Scientist: The target is a thioredoxin domain-containing protein from Hymenobacter, possibly just one domain of it: MPFSQLKPPRQAASTDVLLVLLPPTHGEGIASQLASTNASLDRLQTLLEPAIRILRINEASHPAVVSSFHATELPAFVFLRQGIELWRHQGLPDDEAIAPLLLRKINS

The starting binder is a nanobody: EVQLVESGGGLVQPGGSLRLSCTTSTSIFMFFAMGWYRQAPGKQRELVASINDLGRTNYADSMKGRFTISRDNARNTVFLEMNNLTTEDTAVYYCNAARIGSRGYVEEYWGQGTQVTVSS

Folding the sequences together gives this model.
Amino acid sequence: MPFSQLKPPRQAASTDVLLVLLPPTHGEGIASQLASTNASLDRLQTLLEPAIRILRINEASHPAVVSSFHATELPAFVFLRQGIELWRHQGLPDDEAIAPLLLRKINS
Amino acid sequence: EVQLVESGGGLVQPGGSLRLSCTTSTSIFMFFAMGWYRQAPGKQRELVASINDLGRTNYADSMKGRFTISRDNARNTVFLEMNNLTTEDTAVYYCNAARIGSRGYVEEYWGQGTQVTVSS
């Protein structure tokens, strides 16, 4: 689904954060996948800001923070409101782009 | 402002052991993920070990089995037990505290570092 078909969220709060927990970049395949994911998130960010902040945390840089969320698979996407987790999605979907999936969860 | 004070560094012979300590001034220490990082001359700072607010630990692969991180929330202190040290472990070791703050930013603090020198 192209970004031009995505709608802004209807009920965003000033403390809304989409937290993205990213694996370390090792090997060319992982680096390519992370670059594609980051490009999708960059586009999503232009739709969501200033209402929802996207915060990206790499496990290599902040492993203790990432481990505190107990993710079963990385990358993981955690939606926080006032520091409270409302939902999460772990891993990348096989059959769709990540940005439309995240936007549907944000709007539900 | 949160302050982190490292101690326990020094000179040790290869094969020796050291215990690093990092004490923080904050009453909310229990909510922080804590980590030990090190930086050798001419190299980038690298993770050694981390321990989250629930006590789950993570270690860099090269440190696994030789180093142990632990925390004492009552004393606002995190420790790094280092065993079987080699000259390649020579570095400045830094304490780190981090959490996701209420405004969706990483709230992060660093200590000034403590020197560990492994030399015969």

How does it sit?

Colleague: Every structure and effect on binding here comes from computation, not experiment. Numbering runs sequentially along each chain, without an antibody scheme. In CDR3, Ile100 rests against the target's hydrophobic Leu55, Ile57, Val65 and Phe69. Val106 meets target Ile57 and His62, while Tyr105 and Glu108 hydrogen-bond to target Arg53 and His62, respectively. The binder's Ala33, Leu47, Ser50 and Asn52 cover a target helix from Pro63 to Ser68, and its Leu54 and Arg56 touch target His70.

Scientist: Take that as the parent, the best design so far. What happens with glycine in place of both Ile51 and Asn52, and aspartate in place of Val106?

Colleague: Binding probably deteriorates, and no reliable pose emerges. Ile51 has no steady contact, but glycine at 52 removes a side chain that bonds to the target's Ser67 backbone, and aspartate brings charge toward target Ile57. Any of the three could be responsible.

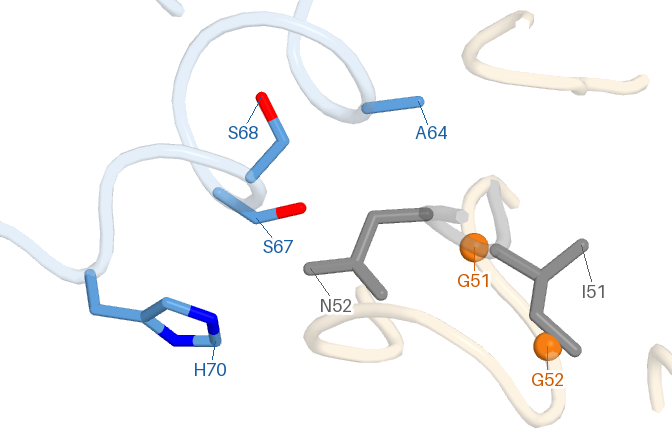
Glycines at binder positions 51 and 52, overlaid on the parent's pose near Ser67 and Ser68, with old side chains gray, new ones orange and target residues blue. These views use one predicted model apiece and draw its polar contacts as dashes; some don't hold up in repeat predictions, and the text doesn't count them.

Scientist: Are leucine in place of Ala33, histidine in place of Arg56 and phenylalanine in place of Ile100 harmful or helpful?

Colleague: Harmful, the prediction says, with no dependable placement. Ala33 sits against target Ala64 and Ile100 against the hydrophobic patch, so larger residues may crowd both sites. The contact of Arg56 with target His70 could also suffer.

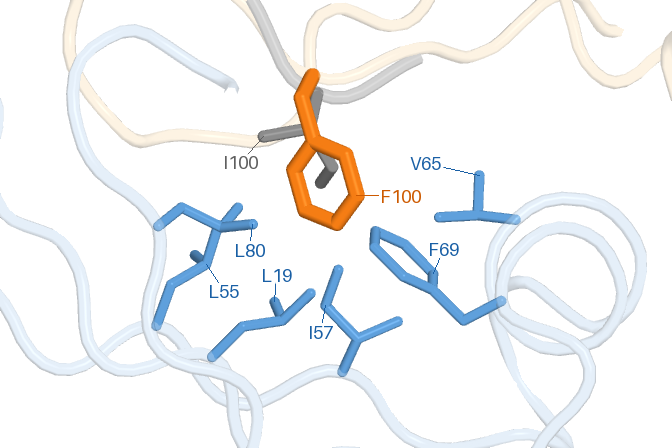
Phenylalanine in place of Ile100, overlaid on the parent's pose near target Leu55, Ile57, Val65 and Phe69.

Scientist: Are alanine in place of Met34, threonine in place of Asn58 and histidine in place of Tyr105 favourable?

Colleague: They are predicted to be unfavourable, and the pose is uncertain. Met34 and Asn58 only graze the target helix, whereas Tyr105 packs and bonds with target Arg53. Histidine may not reproduce that, though removing Met34 could also disturb the nanobody's core.

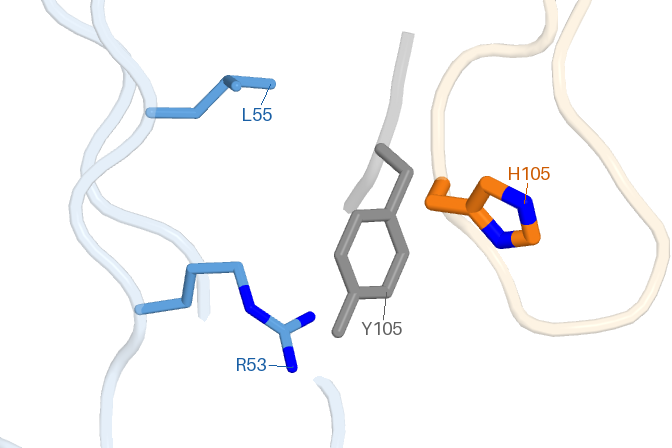
Histidine in place of Tyr105, overlaid on the parent's pose near target Arg53 and Leu55.

Scientist: Can tyrosine in place of both Asp53 and Gly104, with glutamine in place of Arg56, be regarded as beneficial?

Colleague: No, the set is modelled as detrimental, with no trustworthy pose. Binder Asp53 brushes target Ser68, and Gly104 lies by the target's Val17, Arg53 and Leu55. There may be no room for rings, but their effects cannot be separated from the change at 56.

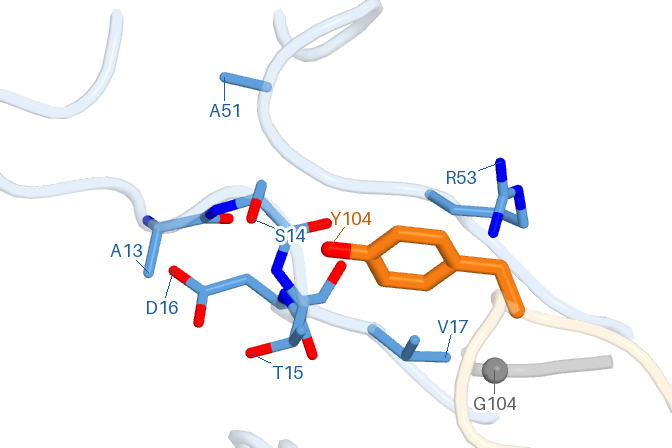
Tyrosine in place of Gly104, overlaid on the parent's pose near target Thr15, Val17 and Arg53.

Scientist: What happens with just serine in place of Arg56?

Colleague: Binding probably stays level. Arginine lies against target His70 and serine scarcely reaches it, so that contact seems dispensable. The parent stays.

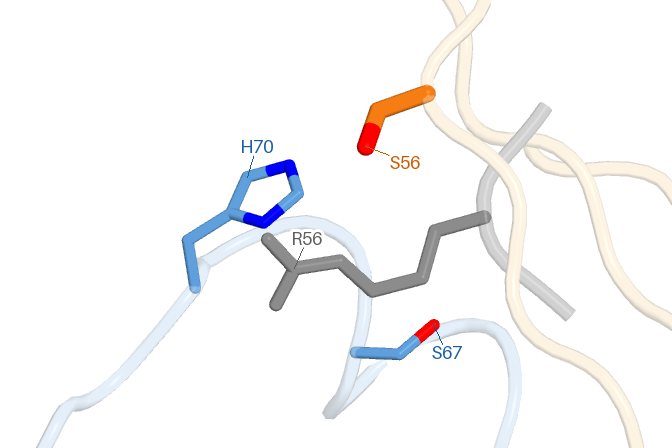
Serine in place of Arg56, near target Ser67 and His70.

Scientist: Does aspartate in place of Leu54 harm or help?

Colleague: Neither; it is predicted to be roughly neutral, and is not kept. This CDR2 position trades packing against target His70 for a hydrogen bond to it, apparently an even exchange.

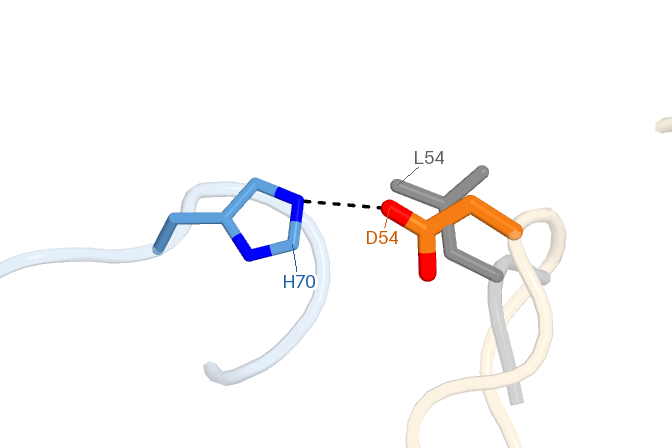
Aspartate in place of Leu54, beside target His70.

Scientist: Is leucine in place of Val106 favourable or unfavourable?

Colleague: Favourable, as computed, and this becomes the parent. Both residues touch target Ile57 and His62, but the longer leucine may fill the space better. Binder Ser102 also gains a backbone-to-backbone hydrogen bond with target Gly83, which could contribute.

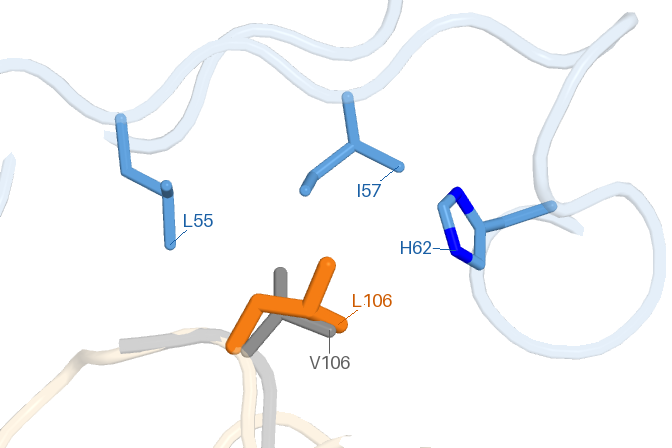
Leucine in place of Val106, near target Leu55, Ile57 and His62.

Scientist: Are threonine in place of Asn52, isoleucine in place of Ala98 and lysine in place of Ile100 beneficial?

Colleague: No, they are predicted to be strongly detrimental, leaving no credible pose. Lysine would put a charge into the hydrophobic patch, a plausible cause. However, Asn52's bond to target Ser67 is also at stake, and position 98 gains bulk near target His62 and Val65.

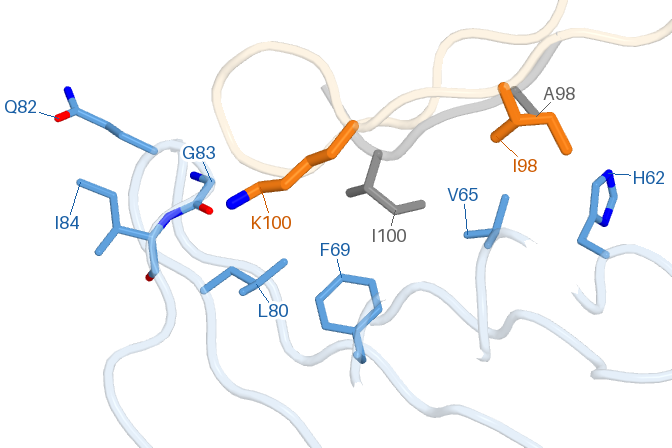
Lysine in place of Ile100 and isoleucine in place of Ala98, overlaid on the parent's pose near target His62, Val65 and Phe69.

Scientist: What happens with threonine in place of Ala33?

Colleague: Binding probably improves, so the change carries forward. This CDR1 position keeps target Ala64 and exchanges Val65 for Ser68 as the pose shifts. Framework Tyr37 now meets target Pro63 and Ala64, bonding to the latter's backbone. Binder Asn52 loses its bond to Ser67, and Ile100 leaves target Ile57 and Val65. The slightly larger side chain seems to reseat the nanobody on the helix, with gains outweighing losses.

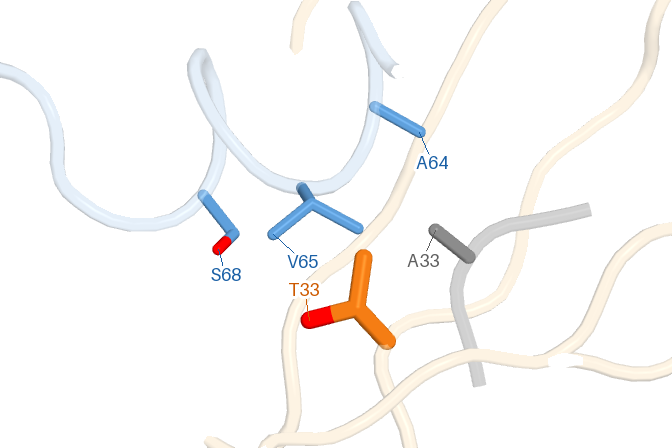
Threonine in place of Ala33, near target Ala64, Val65 and Ser68.

Scientist: Is threonine in place of Asn58, by itself, harmful or helpful?

Colleague: Roughly neutral in the prediction, so the parent stands. Both residues rest on target Ser67 and seem to serve equally well.

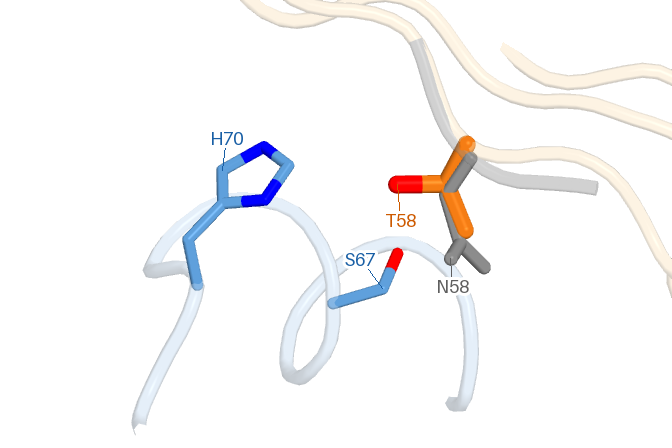
Threonine in place of Asn58, near target Ser67 and His70.

Scientist: Is that same change favourable alongside serine in place of Gly101 and valine in place of Ser102?

Colleague: The trio is predicted to be favourable and becomes the parent. Position 58 still meets target Ser67, and 101 has no steady contact either way. Ser102 only skims target Ala13 to Thr15, whereas valine settles against target Gln82, and Ile100 gains target Leu19. Since Thr58 alone looks neutral, the CDR3 pair probably matters, though neither change is isolated.

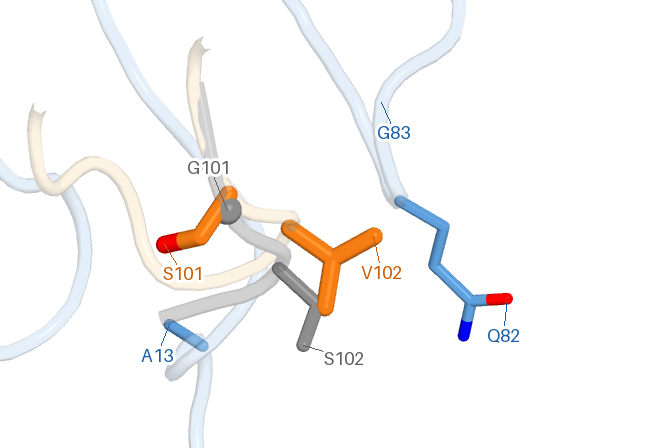
Valine in place of Ser102 and serine in place of Gly101, near target Ala13, Gln82 and Gly83.

Scientist: Can tyrosine in place of Leu106 be regarded as beneficial?

Colleague: No, it is computed to be highly detrimental. Tyrosine keeps leucine's contacts with target His62 and Val65, adds Ile57 and bonds to His62. Those contacts do not explain the loss; perhaps the ring fits only with strain.

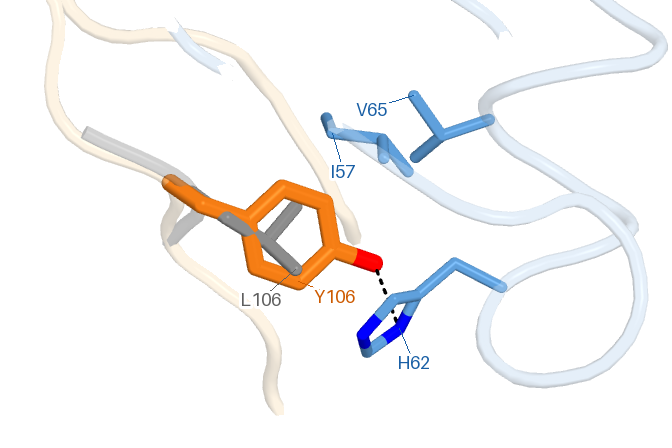
Tyrosine in place of Leu106, near target Ile57, His62 and Val65.

Scientist: What happens with leucine in place of Ile100?

Colleague: Binding probably deteriorates sharply. Leucine retains target Leu19 and Leu55 but loses Phe69, and binder Thr33 loses target Ala64. The two side chains are isomers, so the branching pattern appears to matter as well as hydrophobicity.

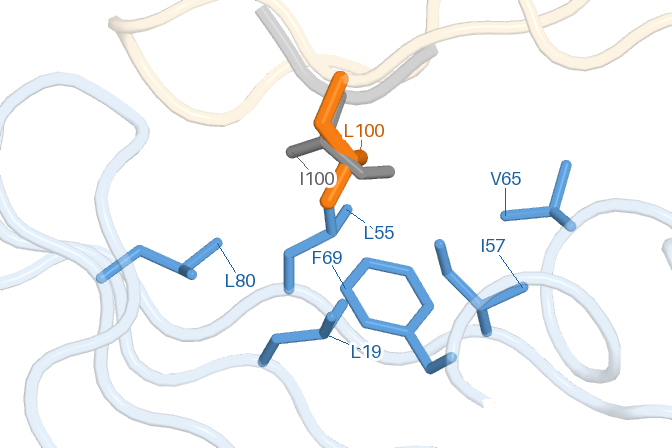
Leucine in place of Ile100, near target Leu19, Leu55 and Phe69.

Scientist: Is threonine in place of Leu106 harmful or helpful?

Colleague: Very harmful, by prediction, and the pose becomes unreliable. Leucine covers target His62 and Val65. Threonine is shorter and carries a hydroxyl, which probably suits this largely nonpolar spot poorly.

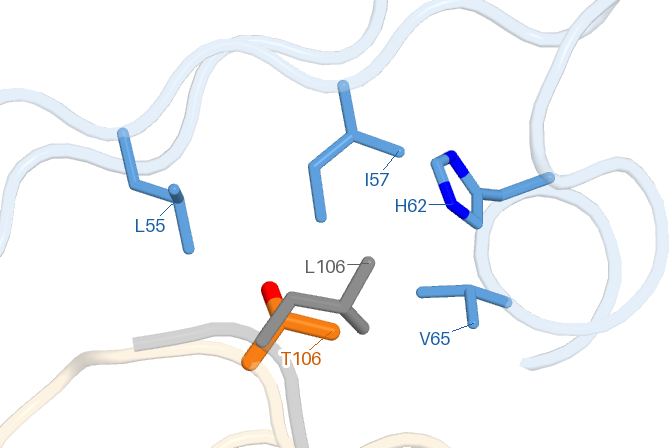
Threonine in place of Leu106, overlaid on the parent's pose near target Ile57, His62 and Val65.

Scientist: Are lysine in place of Arg56, asparagine in place of Thr58 and valine in place of Leu106 favourable?

Colleague: They look neutral in the model, and the parent stays. Positions 56 and 58 keep target His70 and Ser67, while valine touches target Ile57 instead of His62 and Val65. Valine is about threonine's size, which suggests polarity is the trouble with Thr106, although the other changes could mask a cost here.

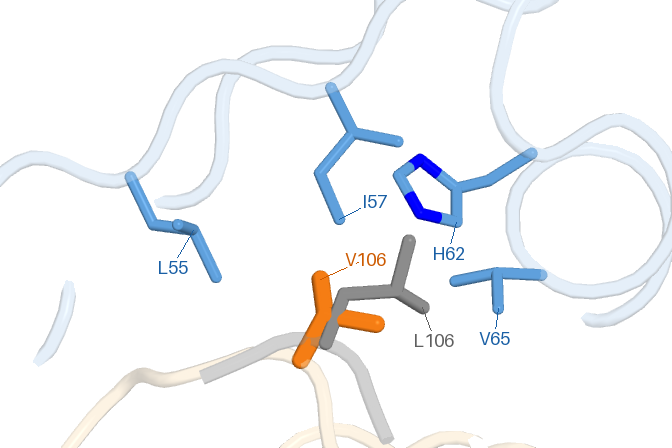
Valine in place of Leu106, near target Ile57, His62 and Val65.

Scientist: Are alanine in place of Thr33, asparagine in place of Thr58 and serine in place of Val102 beneficial?

Colleague: No, these reversions are predicted to be very detrimental. The pose shifts: Ala33 meets target Val65 instead of Ser68, Asn58 leaves Ser67, and Ser102 swaps Gln82 for a backbone bond with Gly83. Binder Leu106 gains target Ile57, but Tyr37 loses Pro63, and Ser50 and Asn52 lose their hydrogen bonds to the helix. This fits a role for Thr33 in seating the binder, without isolating it.

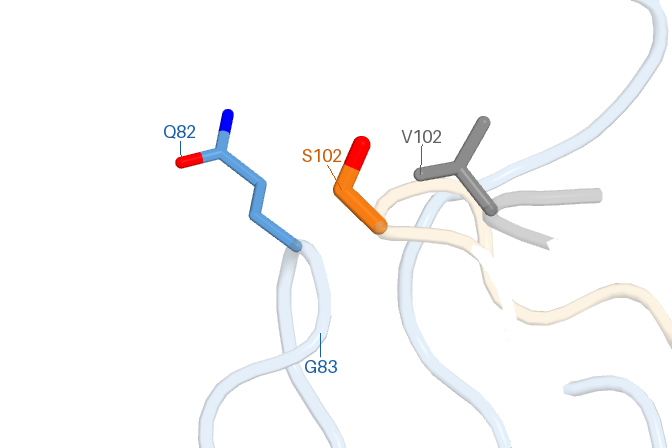
Serine in place of Val102, near target Gln82 and Gly83.

Scientist: What happens with alanine in place of Thr58?

Colleague: Binding probably deteriorates, so the parent stands. Alanine hardly reaches target Ser67, suggesting this position needs the extra reach of threonine or asparagine.

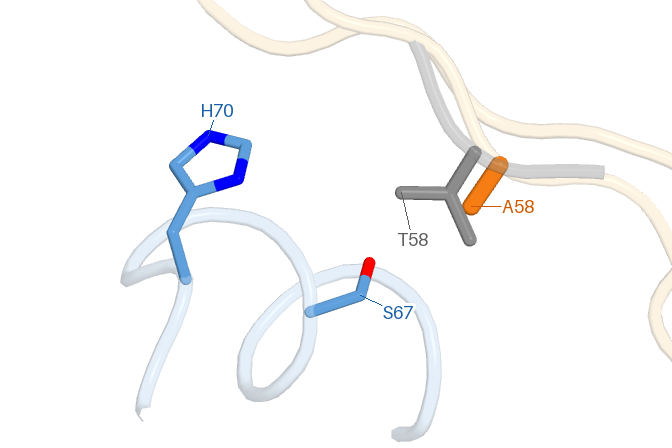
Alanine in place of Thr58, near target Ser67 and His70.

Scientist: Which design is best overall?

Colleague: The one carrying Thr33, Thr58, Ser101, Val102 and Leu106, which has a confidently modelled interface and is predicted to bind far better than the start: EVQLVESGGGLVQPGGSLRLSCTTSTSIFMFFTMGWYRQAPGKQRELVASINDLGRTTYADSMKGRFTISRDNARNTVFLEMNNLTTEDTAVYYCNAARISVRGYLEEYWGQGTQVTVSS

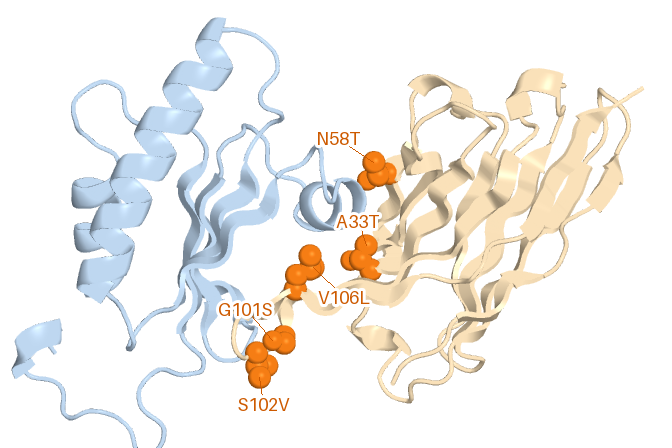
The final complex, with the target pale blue, the binder pale orange and side chains that differ from the start as orange spheres.

Scientist: So what does this target want from a binder?

Colleague: The predictions favour isoleucine at binder position 100, against target Leu19, Leu55 and Phe69, and an aliphatic residue at 106, with leucine covering target His62 and Val65. Along the target helix, they favour threonine at 33 and threonine or asparagine at 58, supported by Leu47 and by hydrogen bonds from Tyr37, Ser50 and Asn52.

In CDR3, they favour Ser101 together with Val102, which meets target Gln82. The binder's Gly104 and Tyr105 hold target Arg53, and Glu108 bonds to His62, though none is tested alone. Binder positions 54 and 56, near target His70, look tolerant.

The predictions argue against leucine at 100, tyrosine or threonine at 106, and alanine at 58. Charge at 100 or 106 and a ring at 100 also look risky, but that evidence comes only from combined changes.